Side-chain swaps in a nanobody against a Marinilabilia salmonicolor VTC domain-containing protein

The starting design is a nanobody that lays CDR2, CDR3 and part of its framework across strands and loops of a VTC domain-containing protein from Marinilabilia salmonicolor. Every structure and outcome here is computed, and none rests on measurement. Numbering is sequential along each chain, without an antibody scheme.

Target: MNKKYVIPSTMIPEILKALTPFYYIQEINNRTIASYATLYYDTPDFSFYHAHVNGKLNRSKVRVREYTDCDQRFLEIKRKNNKGRTRKFRIPHPHLKLAAYDFISYHIPKTTPSLLSPSLHNTFKRITLADKKFTERITIDFDISMKAPNHQKPVQLPGLTILEIKQDYFSDSLLQKILNKYRIQATSLSKYCLGMSITNNQVKSNNYKAKIHFLKKKIQL

Starting design: EVQLLESGGGLVQAGDSLRLSCAASGRTFSIESMGWFRQAPGKEREFVAAIDVEIGSKYYADSVKGRFTISRDNAKNTVYLQMNSLKPEDTAIYYCAAEDADDSSGFFKPGKLAYWGQGTQVTVSS

In CDR2, Tyr59 lies against target Tyr24, Ile25, Gln26 and Ala130 and hydrogen bonds to Gln26. Binder Ile55 meets target Tyr67, Phe74 and Arg90, while binder Asp52 and Glu54 form salt bridges with that arginine. CDR3 covers the target around Phe134, Arg137 and Asp168. Each candidate is made from, and compared with, the best design so far, called the parent.

Y59A+F107I+F108L is predicted to be severely damaging. It removes the CDR2 tyrosine ring and two CDR3 rings that touch target Phe134, and the nanobody can no longer be placed reliably. Lost aromatic surface is a plausible cause, but the swaps cannot be separated here.

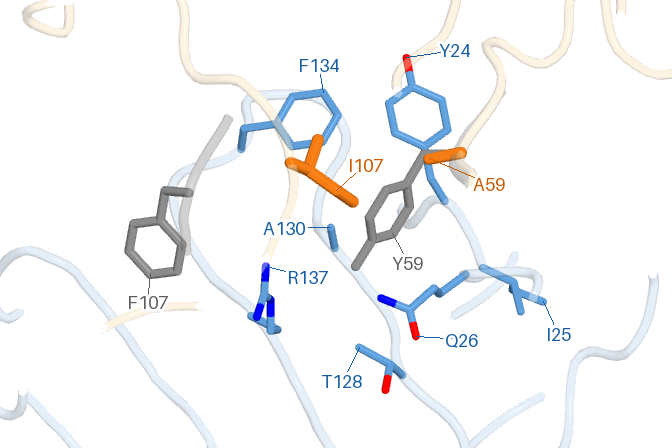
F107I and Y59A, laid onto the parent's pose near target Tyr24, Gln26 and Phe134, with old side chains gray, new ones orange and target residues blue. Dashes in these pictures mark polar contacts in a single prediction; some don't hold up in repeat predictions, and the text doesn't count them.

Y59N alone is also strongly damaging in the prediction, leaving no dependable binding mode. Asparagine can still hydrogen bond, but it probably cannot replace the ring's broad contact with target Tyr24, Ile25, Gln26 and Ala130.

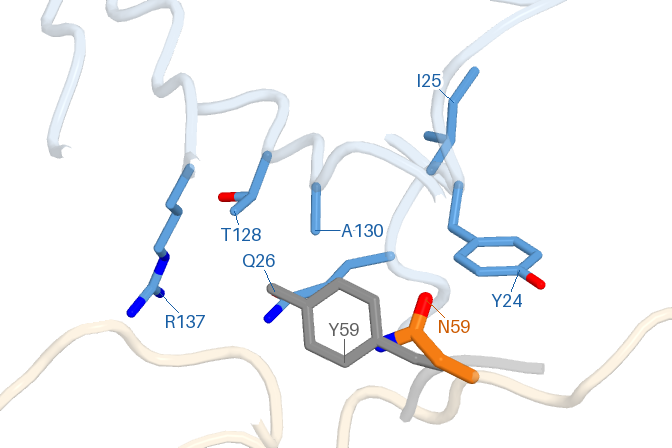
Y59N beside target Tyr24, Ile25, Gln26 and Ala130.

For I55Q, the predicted effect is highly damaging. A polar amide replaces the hydrocarbon resting on target Tyr67 and Phe74, and the binder's placement becomes uncertain. This aromatic patch seems to need a nonpolar partner.

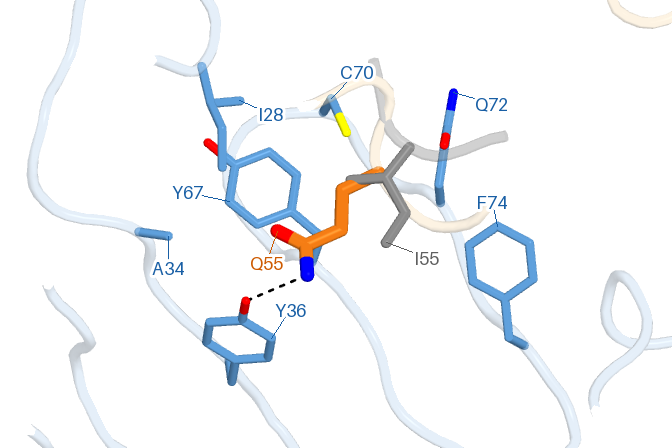
I55Q near target Tyr67, Cys70 and Phe74.

D102I+G106I is predicted to be advantageous and becomes the parent. Binder Asp102 only grazes target Arg87, whereas Ile102 makes a backbone hydrogen bond to it. Binder Gly106 offers a backbone hydrogen bond to target Arg137; Ile106 instead fits against target Phe134, Thr135, Glu136, Gln167 and Asp168. Binder Pro110 also gains contact with Phe134. Filling space that glycine leaves empty may help, although neither swap is isolated.

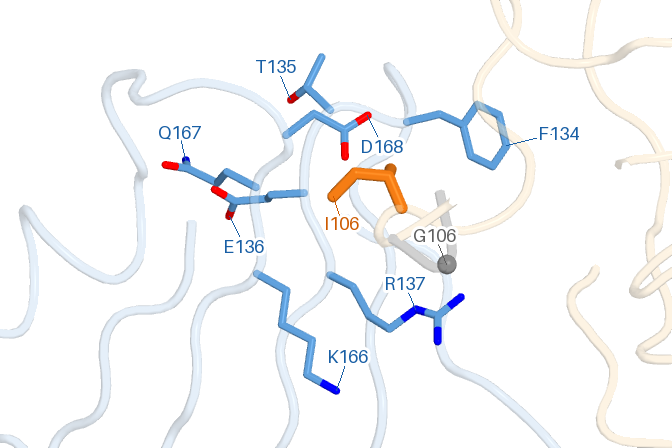
G106I among target Phe134, Thr135, Glu136, Gln167 and Asp168.

S57E+D103E+F108L is computed to be very damaging. In the parent, binder Ser57 touches target Gln26, while binder Asp103 and Phe108 only brush target Arg87 and Phe134, respectively. A longer, charged side chain may fit poorly at position 57, but without a reliable complex the cause stays open.

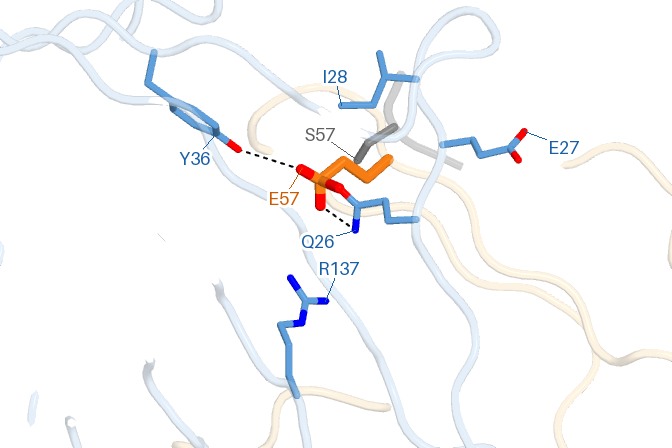
S57E next to target Gln26, Glu27 and Ile28.

The single swap K112I is predicted to be strongly damaging. The lysine's salt bridge with target Asp168 disappears, and isoleucine finds no lasting partner. Binder Tyr60 and Pro110 lose their contacts with target Glu27 and Phe134, respectively, while binder Phe107 trades target Arg137 for Phe134. The charge pair may therefore help hold the wider interface in place.

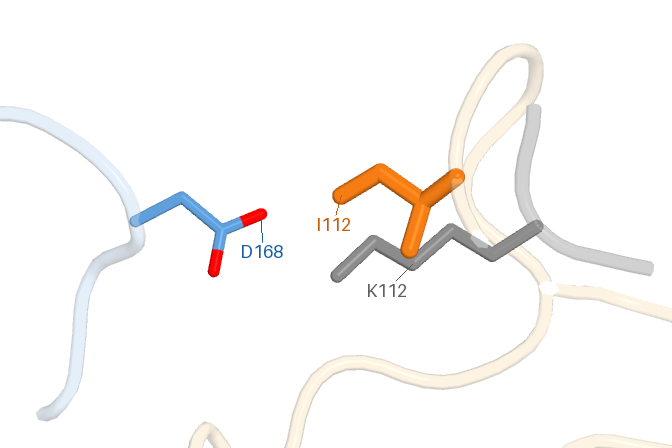
K112I with target Asp168.

A severely damaging effect is predicted for I55D+I106F+P110I, which has no well-defined placement. It puts a charge where binder Ile55 meets target Tyr67, Cys70 and Phe74, and alters two CDR3 residues touching target Phe134. The result agrees with I55Q, though the CDR3 swaps may contribute.

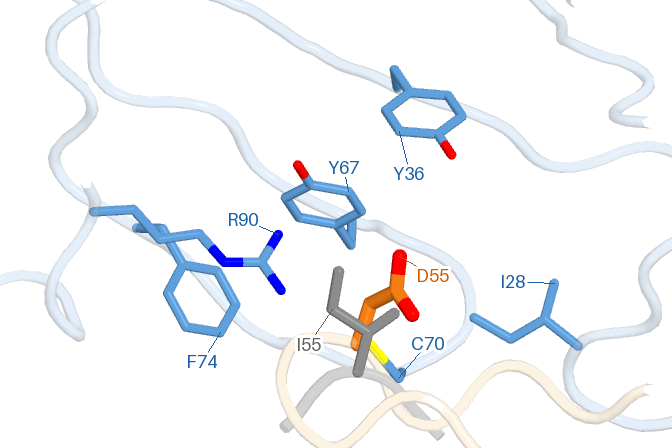
I55D laid onto the parent's pose, near target Tyr67, Phe74 and Arg90.

G56V+Y59T+S105K is predicted to be damaging. Of the tyrosine's partners, binder Thr59 keeps only target Tyr24. Binder Val56, like the glycine, hardly reaches target Glu27, and binder Lys105 exchanges serine's hydrogen bond to target Asp168 for one to the backbone of target Gln167. The loss at position 59 probably outweighs the gains, which include a contact between binder Ser57 and target Ile28.

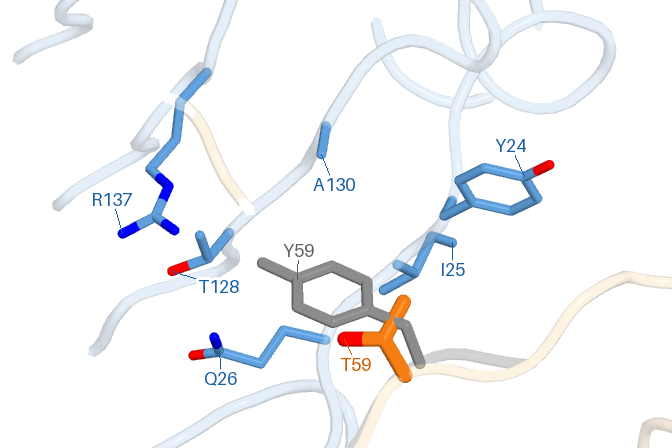
Y59T facing target Tyr24, Gln26 and Ala130.

With Y59D+I106Q, the modelled effect is highly damaging, and no trustworthy arrangement emerges. Two broadly contacting binder side chains, one by target Tyr24 and one by target Phe134, become charged or polar, which likely sacrifices nonpolar packing in both loops.

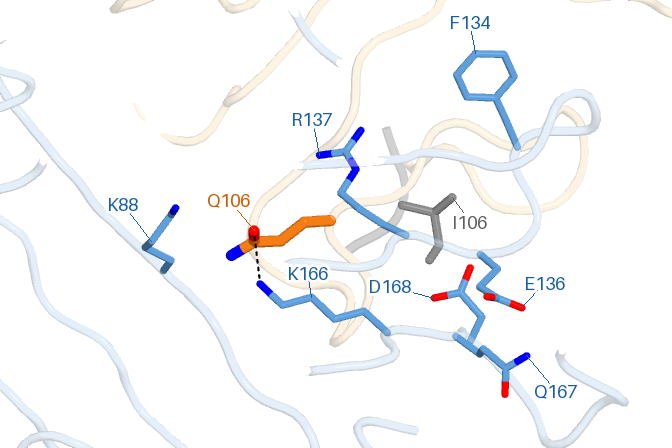
I106Q near target Phe134, Glu136 and Gln167.

I55W+Y59W+F107Q is likewise predicted to be severely damaging. Tryptophan may be too bulky for the sites at target Phe74 and Tyr24, and glutamine removes a ring that leans on target Arg137. The complex is too uncertain to distinguish these possibilities.

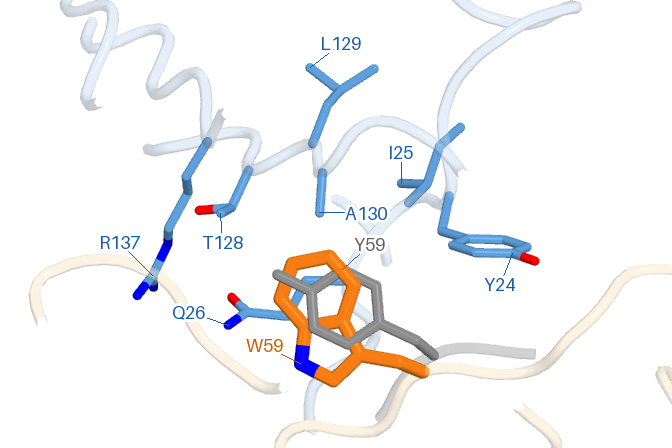
Y59W beside target Tyr24, Gln26, Thr128 and Ala130.

E54T+Y59L+F107L is predicted to be tolerated, about level with the parent, and is not carried forward. Binder Thr54 keeps contact with target Phe74 but lacks glutamate's salt bridge to target Arg90. Binder Leu59 still lies on target Tyr24 and Gln26 without the hydrogen bond, and binder Leu107 only skims target Phe134 and Arg137. Suitably sized hydrophobic bulk thus appears more important at position 59 than the hydroxyl.

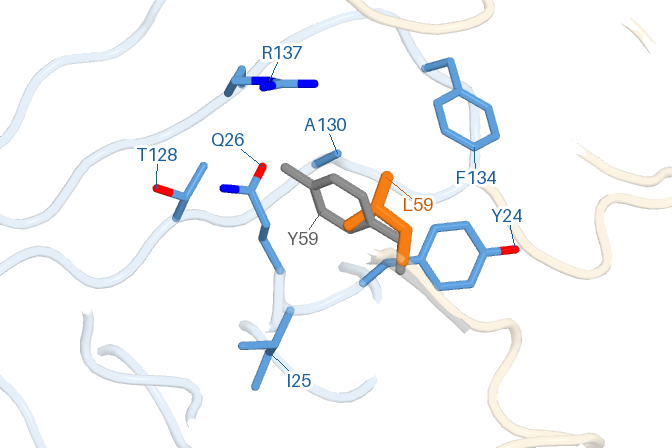
Y59L with target Tyr24, Ile25 and Gln26.

I102Y+I106L comes out as damaging in the prediction. Binder Tyr102 loses the backbone hydrogen bond to target Arg87. Binder Leu106 gives up isoleucine's broad packing for contact with target Lys166 and a backbone hydrogen bond to target Arg137. The salt bridge from binder Glu54 to target Arg90 also goes. Side-chain shape may matter at position 106, though the tyrosine could be responsible too.

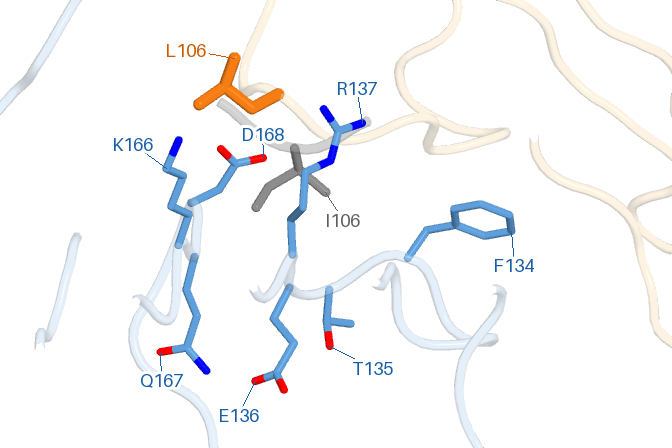
I106L among target Phe134, Arg137 and Lys166.

S57A is predicted to be advantageous and is carried forward. Alanine keeps serine's contact with target Gln26 and adds target Ile28, suggesting that a small nonpolar group suits this spot better than a hydroxyl. The gain comes even though binder Phe107 loses its packing against target Arg137.

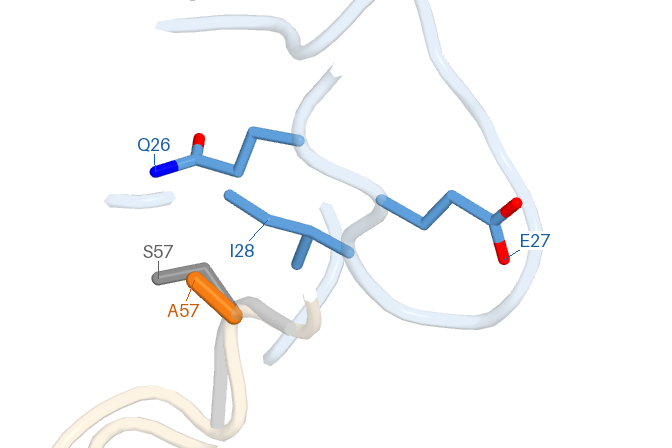
S57A alongside target Gln26, Glu27 and Ile28.

The prediction for D52E+K109R+L113I is advantageous, making it the new parent. Binder Asp52 scarcely reaches target Arg90 in the preceding design, whereas the longer Glu52 forms a salt bridge with target Arg137. Binder Arg109 pairs with target Asp168, replacing lysine's contact with target Phe134. Binder Ser105 gains a backbone hydrogen bond to Arg137, and binder Phe107 settles on Phe134. Position 113 has no steady contact with either side chain, so the new charge pairs are the likelier explanation, although no swap is tested alone.

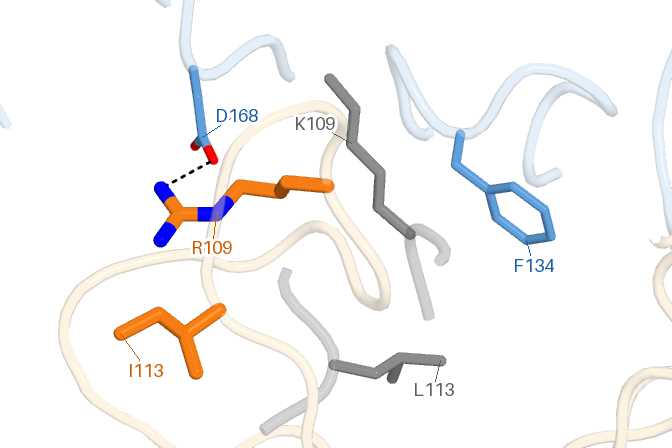
K109R and L113I with target Phe134 and Asp168.

E54M+Y59D is predicted to be strongly damaging. Binder Met54 touches target Phe74, Arg90 and Pro92 but cannot keep the salt bridge. Binder Asp59 replaces the ring's packing with a hydrogen bond to target Tyr24 and a salt bridge to target Arg137. The nanobody shifts: its Glu52 moves from Arg137 to Arg90, and its Phe47 and Tyr60 leave target Tyr24 and Glu27, respectively. The new polar contacts apparently do not repay the lost packing.

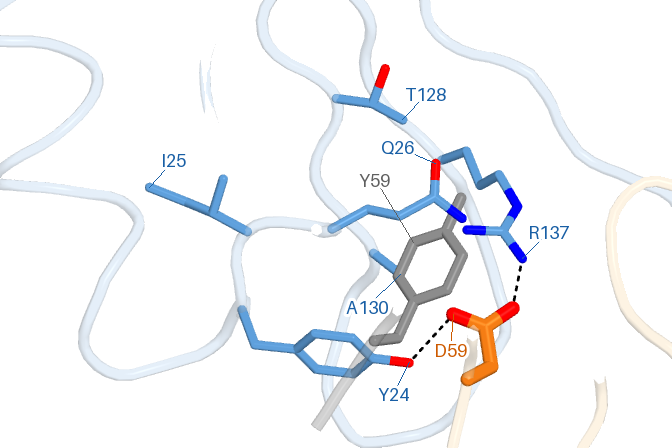
Y59D near target Tyr24, Gln26 and Arg137.

The best design overall carries D52E+S57A+D102I+G106I+K109R+L113I. It is predicted to be far better than the start, with a confidently modelled interface.

Final design: EVQLLESGGGLVQAGDSLRLSCAASGRTFSIESMGWFRQAPGKEREFVAAIEVEIGAKYYADSVKGRFTISRDNAKNTVYLQMNSLKPEDTAIYYCAAEDAIDSSIFFRPGKIAYWGQGTQVTVSS

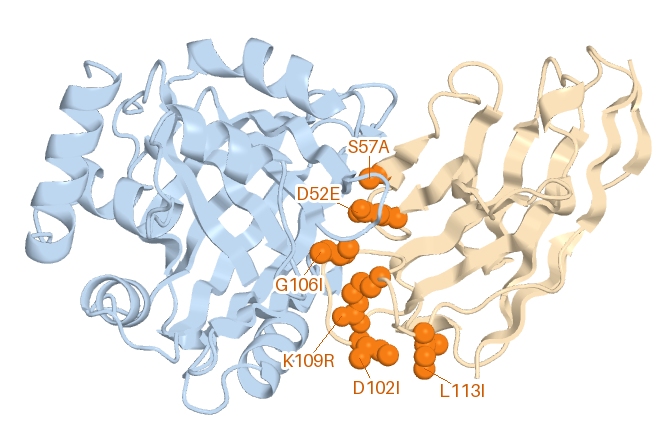
The whole final complex, with the target pale blue, the binder pale orange and side chains that differ from the start as orange spheres.

Against this target, the predictions favor well-fitted hydrophobic contacts flanked by charge pairs. In CDR2, they favor isoleucine at 55 against target Tyr67 and Phe74, alanine at 57 against target Gln26 and Ile28, and tyrosine at 59 over target Tyr24 and Gln26, where leucine is tolerated in one combination. In CDR3, they favor Ile102 together with Ile106, the latter against target Thr135, Glu136 and Gln167. Binder Phe107, Phe108, Pro110 and framework Phe47 gather around target Phe134.

The favored charges are binder Glu52 opposite target Arg137 and binder Arg109 opposite target Asp168; the bridge from binder Glu54 to target Arg90 seems more dispensable. Binder Lys112 is worth keeping, although its salt bridge is not among the final contacts. The predictions disfavor polar or charged residues at 55 and small or strongly polar ones at 59. On the weaker evidence of combined swaps, they also disfavor tryptophan at those two sites, glutamate at 57 and replacing Ile106.